The target was TreE, from Bacteroidota.

Target sequence: MKLITLISKITDSVGLDQFYVEQKLDVESEALIIYMKESLDLDSEVYVFPIEETEDDLVFEKDGVKYVQFFPIEYVLDLIESDLDLKTGAYTDKEIAERLLEYRLNDA

Starting minibinder sequence: MSRREARVARILRAAAFLERAGYYELVRAFLEAHDRYEYYYEAGQLGPLSKEEVREYFFLAYLVAKTARELLQ

A model of the two together, with the target as the first chain:
Amino acid sequence: MKLITLISKITDSVGLDQFYVEQKLDVESEALIIYMKESLDLDSEVYVFPIEETEDDLVFEKDGVKYVQFFPIEYVLDLIESDLDLKTGAYTDKEIAERLLEYRLNDA
Amino acid sequence: MSRREARVARILRAAAFLERAGYYELVRAFLEAHDRYEYYYEAGQLGPLSKEEVREYFFLAYLVAKTARELLQ
Repeated sequence: MKLITLISKITDSVGLDQFYVEQKLDVESEALIIYMKESLDLDSEVYVFPIEETEDDLVFEKDGVKYVQFFPIEYVLDLIESDLDLKTGAYTDKEIAERLLEYRLNDA
Repeated sequence: MSRREARVARILRAAAFLERAGYYELVRAFLEAHDRYEYYYEAGQLGPLSKEEVREYFFLAYLVAKTARELLQ
């Protein structure tokens, strides 16, 4: 899936629980981390891995595939709620994804 | 209680347990990162946190939970 699709799934209150089930994510994991396949790009395929599997690696390799760390899911949810104010409807999922990628690529 | 509130409460209980078990440096590092993160979250302005500060906080929370779990086994 793409980052925009992930945003739409995790920001829907019903969709978040369903997303965990669909992705077979361990709800007891201490952190679920979003990774991008090969590079940090809006068009990159995104995957979610538990921190217990990746050990918080910035670059994680699995089955010959390279994944670059994006952000923890919990941070993305907090950032959308606080800085992007999802509840007001001011931003589309695409705009949210673009802003998140900007945060990841730029440091101030 | 929200999912976020439950997660935060669980990690803070783990930190309190680790402090009683003598993990002073880990708990101090975690609580400093936690207080900084929650200050900005409550202010509705997480953007000022650097990528490194965010990564450090979530990694320290993971270490606290993992260490507490290992001691209880």

All structures and binding outcomes here are a model's in silico predictions, not measurements.

The complex with the binder bearing Y41R was predicted to be about as tight as with the starting design. Binder Tyr41 had rested against target Asp78 and Glu81, hydrogen bonding to the latter. Arginine kept only the Asp78 contact, while binder Arg4 and Arg7 lost contacts with target Asp78 and Glu74, respectively. An extra positive charge beside these acids brought no net benefit, so the starting sequence remained the working design.

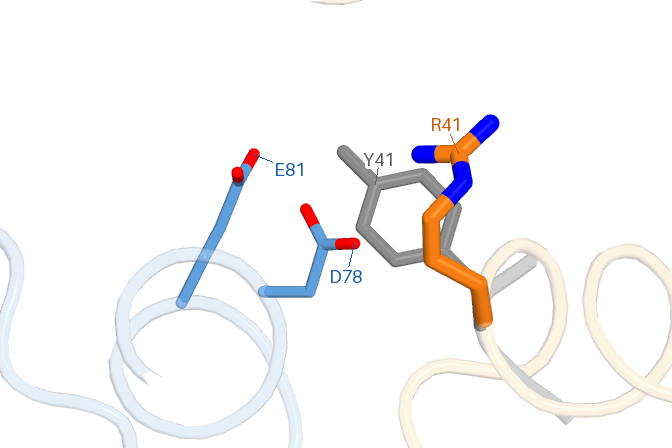
Y41R beside target Asp78 and Glu81, with the old side chain in gray, the new one in orange and target residues in blue. Throughout, dashed lines are the polar contacts of just the one model drawn; only those that persist from model to model count as bonds in the text.

The next swap was G47K, and predicted binding held. Gly47, in a binder loop, had made a backbone hydrogen bond to target Asp83. Lysine preserved it and added both packing and a backbone hydrogen bond with target Tyr103. Reaching that ring was apparently not enough, and the swap was set aside.

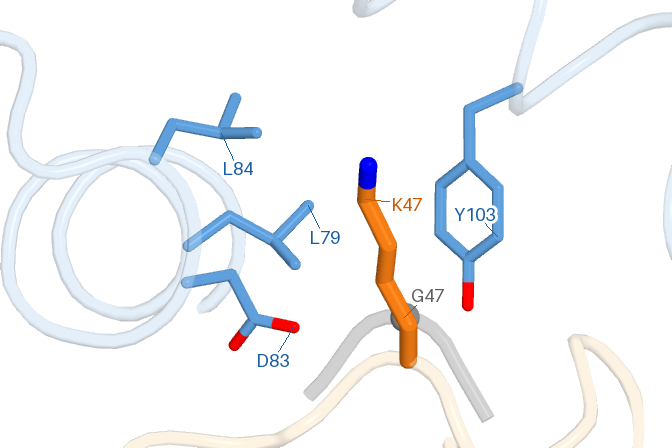
G47K among target Leu79, Asp83, Leu84 and Tyr103.

Y62F was expected to leave the binder about as potent at binding as the working design. On the binder's third helix, Tyr62 had lain against target Glu30, Ile51 and Glu52. Phenylalanine, which lacks the hydroxyl, still met Ile51 and Glu52, suggesting that the hydroxyl and the Glu30 contact contributed little. Tyrosine was retained.

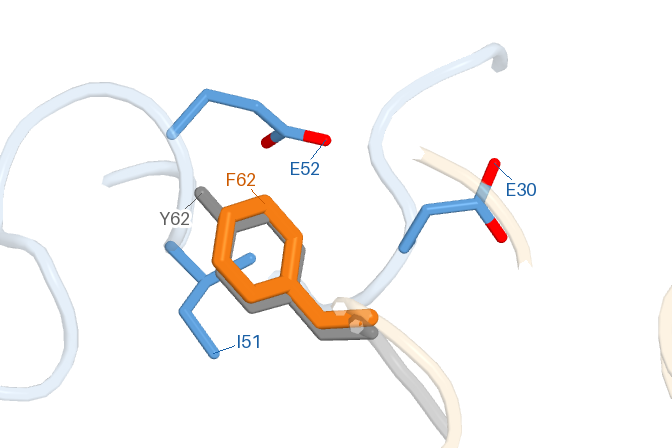
Y62F with target Glu30, Ile51 and Glu52.

For the variant carrying G47H, the computed verdict was stabilizing for binding. Histidine kept the backbone hydrogen bond to target Asp83, added another hydrogen bond to that residue and leaned on target Tyr103, although binder Tyr41 lost its bond to target Glu81. Since lysine had also reached Tyr103 without benefit, the added bond to Asp83 was the likelier source of the gain. G47H entered the working design.

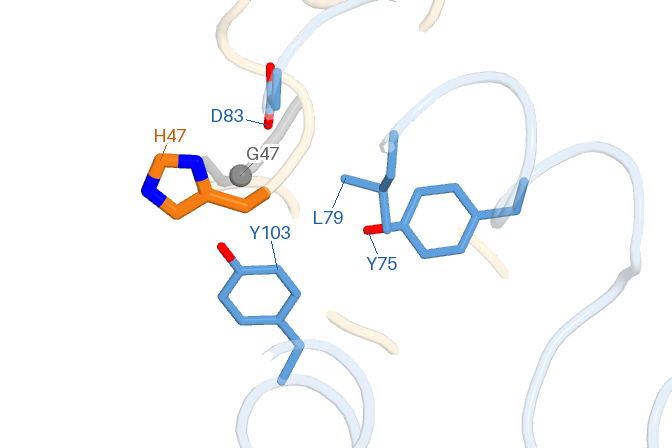
G47H among target Tyr75, Leu79, Asp83 and Tyr103.

For the Y37F variant, predicted affinity fell relative to the working design. Tyr37, on the binder's second helix, had touched target Tyr75 and Asp78 and hydrogen bonded to the aspartate. Phenylalanine kept only Tyr75, and binder Arg3 switched its salt bridge from target Asp17 to Glu74. Unlike the hydroxyl of binder Tyr62, this one had a hydrogen bond to lose, which probably explained the cost.

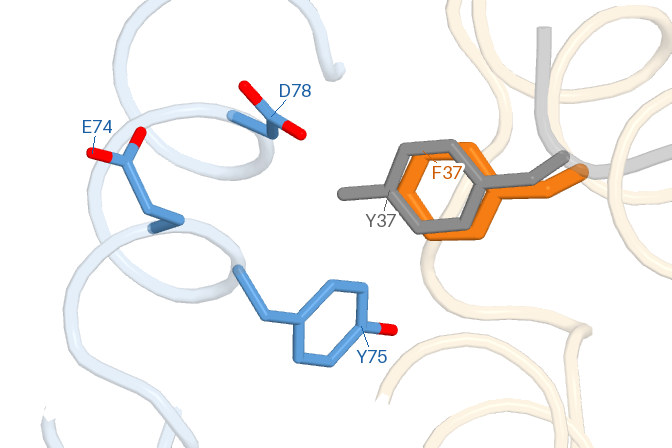
Y37F near target Glu74, Tyr75 and Asp78.

In short, Y41F meant worse predicted binding. In the working design, binder Tyr41 contacted target Asp78 and Ser82, with a backbone hydrogen bond to Ser82. Phenylalanine lost that bond but also reached target Tyr75 and Leu79, while the salt bridges of binder Arg3 and Arg4 changed. Given that arginine had been tolerated earlier, this position may prefer a polar tip to broader hydrophobic packing.

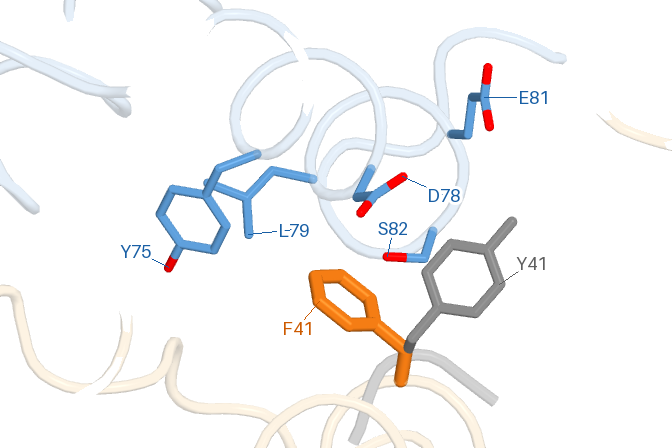
Y41F with target Tyr75, Asp78, Leu79, Glu81 and Ser82.

The complex with the binder bearing A65K was modelled as looser than with the working design. Ala65, on the binder's third helix, had sat against target Glu30. Lysine maintained the contact and added a salt bridge, and further polar contacts appeared elsewhere. These gains did not explain the result, though exposed salt bridges often fail to repay the cost of shedding water and ordering a long side chain.

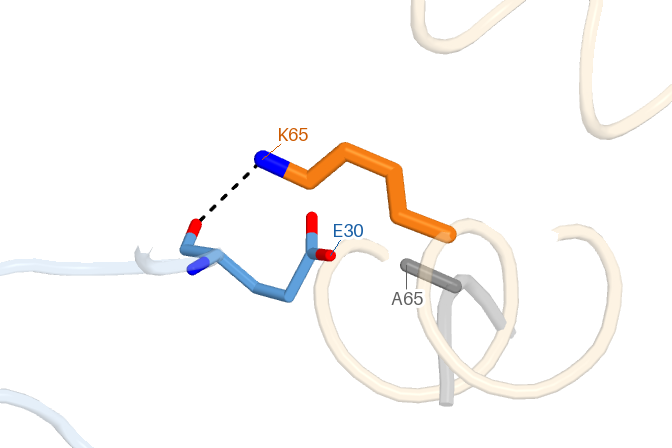
A65K next to target Glu30.

When the swap was L46K, predicted binding worsened. From the binder loop, Leu46 had nestled against target Tyr75, Asp78 and Leu79 and made a backbone hydrogen bond to Asp83. Lysine found no lasting contact, and neighboring binder His47 lost its bonds to Asp83 as well. The leucine thus appeared to be a hydrophobic anchor that held the loop in place.

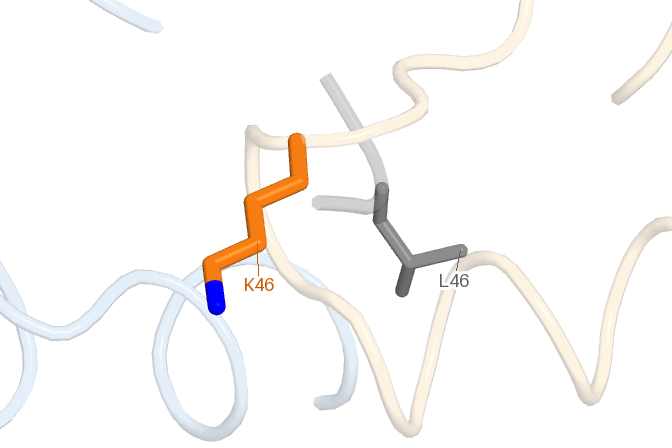
L46K, with the old binder laid onto the new pose and no target residue close enough to draw.

K51E was predicted to render the binder less potent at binding the target. Lys51, early in the binder's third helix, had lain between target Arg104, a like charge, and Asp107. Glutamate formed a salt bridge with Arg104 but brought its own negative charge close to Asp107. Reversing the charge seemed to exchange one repulsion for another, perhaps a costlier one on so acidic a surface.

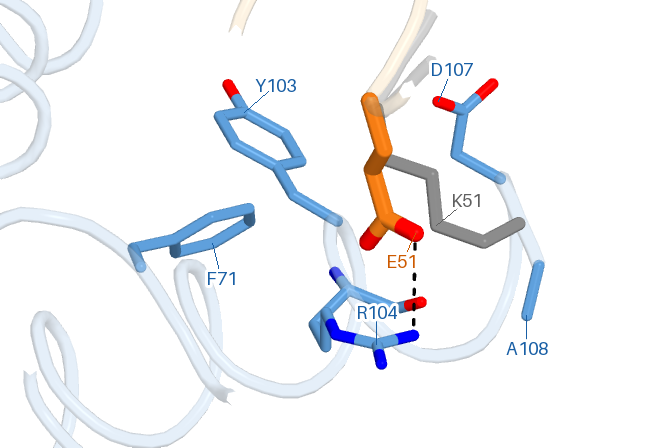
K51E among target Phe71, Tyr103, Arg104 and Asp107.

The computed verdict on the F59W variant was neutral for binding. Phe59, on the binder's third helix, had rested on target Asp56, and the larger tryptophan extended to target Ile51 too. Meanwhile, binder Arg55 ceased to pack against Asp56. There was evidently room for a bigger ring but no clear reward, so phenylalanine stayed.

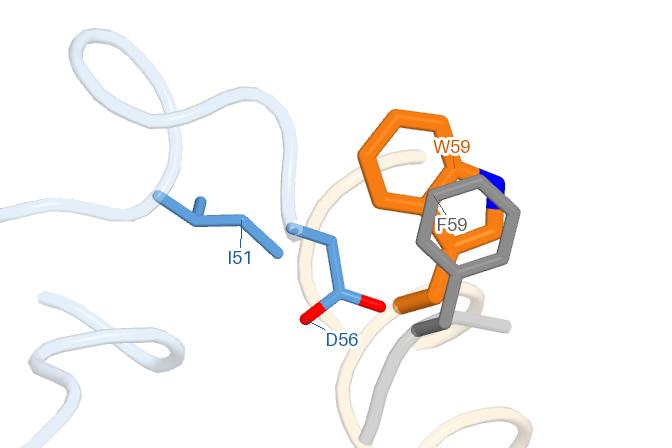
F59W beside target Ile51 and Asp56.

With L46Y, modelled affinity dropped below that of the working design. Tyrosine kept the backbone hydrogen bond to target Asp83 but gave up leucine's packing against target Tyr75, Asp78 and Leu79. Binder His47 again lost its bonds to Asp83. A bulky, flat ring presumably fitted this site poorly, implying that shape mattered alongside hydrophobicity.

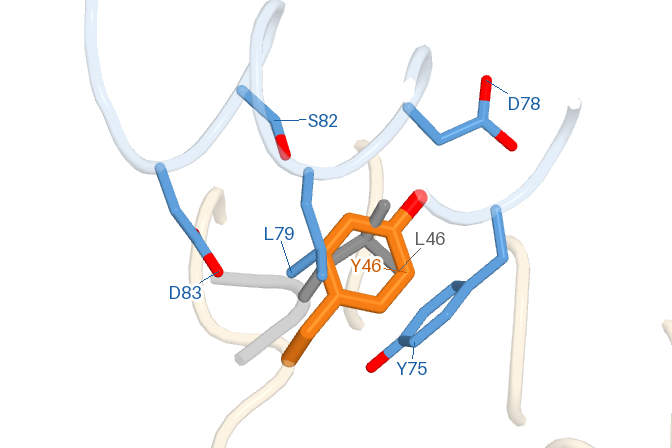
L46Y with target Tyr75, Asp78, Leu79, Ser82 and Asp83.

Put briefly, F58Q gave far worse predicted binding. Phe58, in the middle of the binder's third helix, had covered target Pro72, Glu74 and Tyr75. Glutamine kept Pro72 but otherwise contacted target Ala31, Ile33 and Ile51 and hydrogen bonded to Asp56. Proline and tyrosine are good partners for an aromatic ring, and the scattered contacts of a polar amide apparently could not replace that fit.

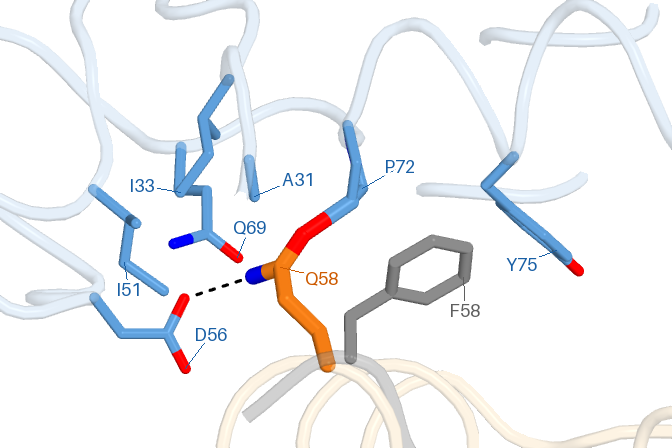
F58Q among target Ala31, Ile33, Ile51, Asp56, Pro72 and Tyr75.

The binder bearing G44Y was expected to form a looser complex than the working design did. Gly44, in the binder loop, had only grazed target Ser82 and Asp83. Tyrosine made no persistent contact, while binder Tyr41 lost its packing against target Ser82 and binder Leu46 parted from target Tyr75. The loop may have needed glycine's small size or backbone freedom to seat its neighbors.

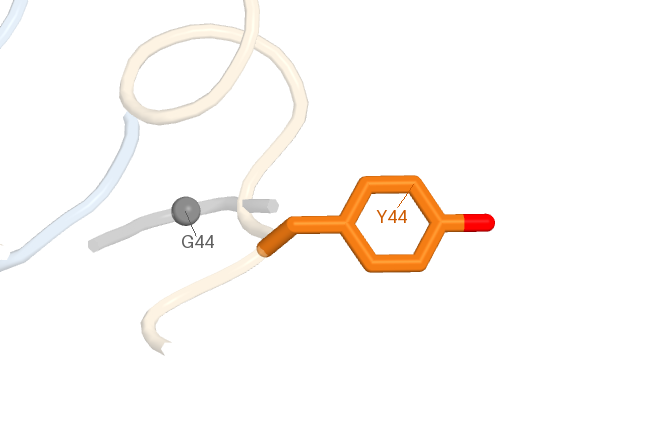
G44Y, with the old binder overlaid on the new pose and no target residue within drawing range.

Next came K51F, for which predicted binding improved. Binder Lys51 had placed its positive charge near target Arg104. Phenylalanine lay against that arginine without repulsion, reached target Leu58 and Phe71, and made a backbone hydrogen bond to Asp107. Together with the glutamate result, this suggested a hydrophobic patch flanked by charges, better served by a neutral ring than by either charge. K51F joined G47H in the working design.

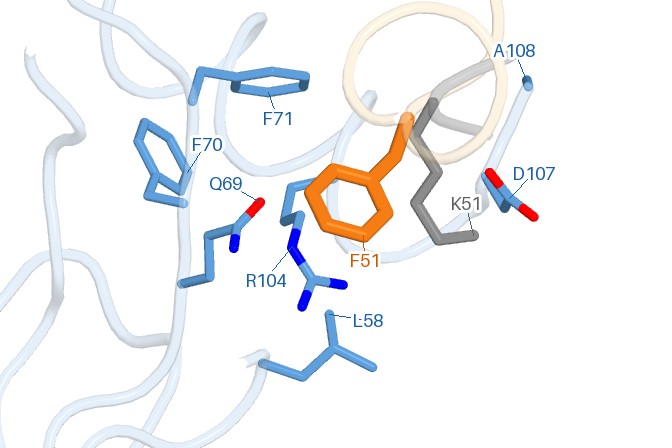
K51F among target Leu58, Phe71, Arg104 and Asp107.

R13E was predicted to leave the binder about equally potent at binding the target. At this position on the binder's first helix, neither arginine nor glutamate made sustained contact with TreE, which probably explained why even a charge reversal mattered so little. The swap was not carried forward.

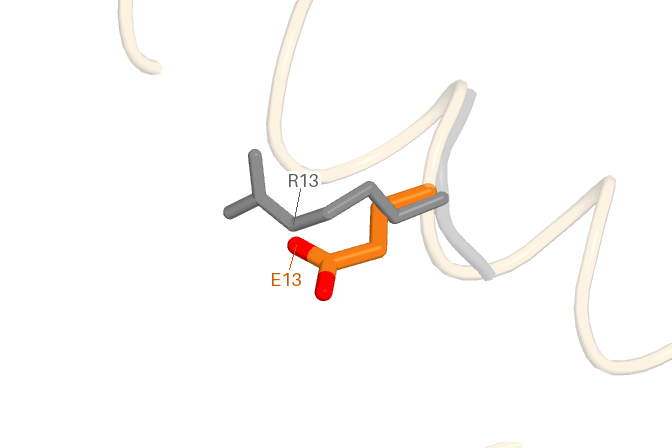
R13E, with no target residue near enough to be shown.

For the variant carrying R69P, the modelled verdict was destabilizing for binding. Arg69, near the end of the binder's third helix, had formed a salt bridge with target Glu30. Proline offered no replacement, and binder Arg7 also lost touch with target Glu74. Either the missing charge pair or proline's tendency to disrupt helices could have been responsible.

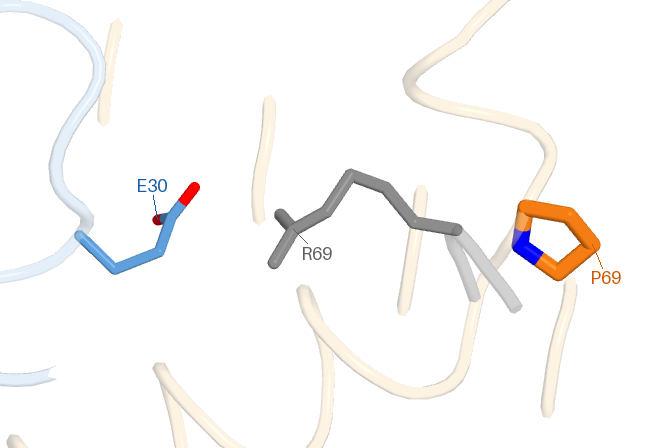
R69P with target Glu30.

For the L46I variant, predicted affinity stayed level. Isoleucine reproduced leucine's contacts with target Asp78 and Leu79 and its backbone hydrogen bond to Asp83, and it also touched target Tyr75. Set against lysine and tyrosine, this supported a preference for a medium-sized, branched hydrophobic side chain. The working design kept leucine.

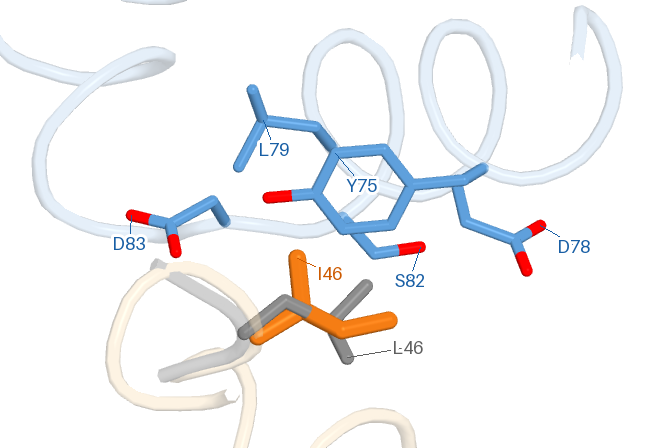
L46I beside target Tyr75, Asp78, Leu79, Ser82 and Asp83.

The short account of F51V was weaker predicted binding. Valine still met target Phe71 and Arg104 and now packed against Asp107, but it lost the contact that binder Phe51 had made with target Leu58. Being nonpolar was apparently only part of the requirement, and the side chain also needed the size to span the patch.

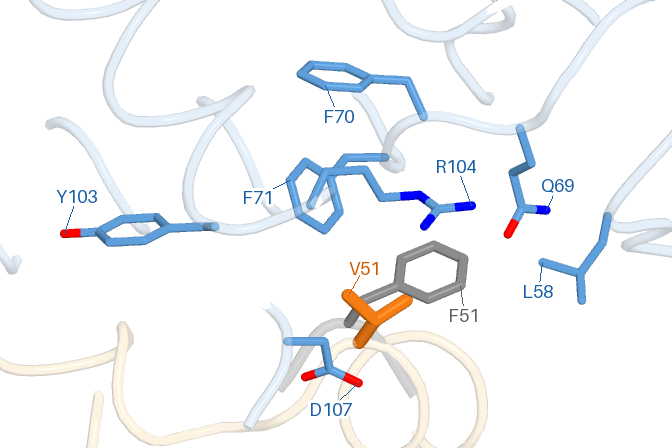
F51V among target Leu58, Phe71, Arg104 and Asp107.

The complex with the binder bearing R7E was computed to be looser than with the working design. Arg7, on the binder's first helix, had lain against target Glu74. Glutamate lost that contact and sat near the like charge of target Glu30. The same reversal had been harmless at binder position 13, so the penalty probably came from facing the target's acids directly.

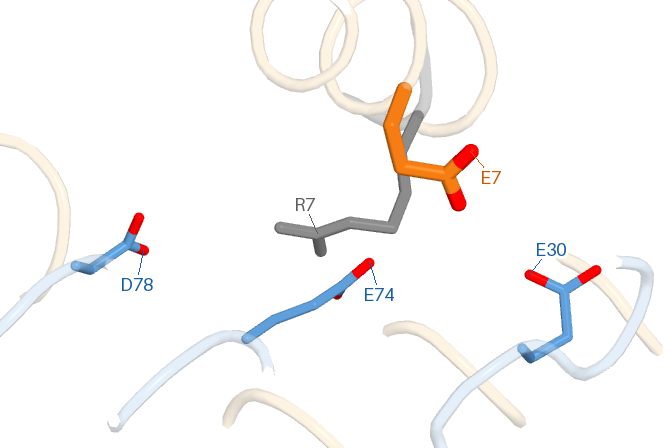
R7E near target Glu30, Glu74 and Asp78.

The best design overall carried G47H/K51F and was predicted, with a confidently modelled interface, to bind far better than the starting design.

Final sequence: MSRREARVARILRAAAFLERAGYYELVRAFLEAHDRYEYYYEAGQLHPLSFEEVREYFFLAYLVAKTARELLQ

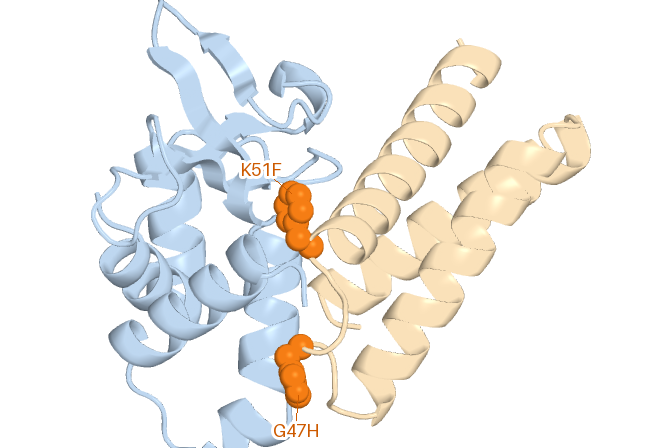
The whole final complex, with the target in pale blue, the binder in pale orange and the G47H/K51F side chains as orange spheres.

Against TreE, the predictions favored hydrophobic anchors set among polar contacts to an acidic surface. The anchors were an aromatic ring at binder position 58, against target Pro72 and Tyr75; a large nonpolar ring at 51, spanning target Leu58, Phe71 and Arg104; and leucine or isoleucine at 46, beside target Leu79. Around them, the predictions favored binder His47 and Tyr37 hydrogen bonding to target Asp83 and Asp78, respectively, along with a polar-tipped side chain at binder position 41 and arginines at 7 and 69, facing target Glu74 and Glu30. Binder positions 59 and 62 each tolerated another aromatic residue.

They disfavored glutamine at binder position 58 most strongly, and also a charged or small residue at 51, lysine or tyrosine at 46, loss of the hydroxyl at 37 or 41, glutamate at 7 and proline at 69. Binder Gly44 and Ala65 fared better left small, even where a larger residue offered a new salt bridge.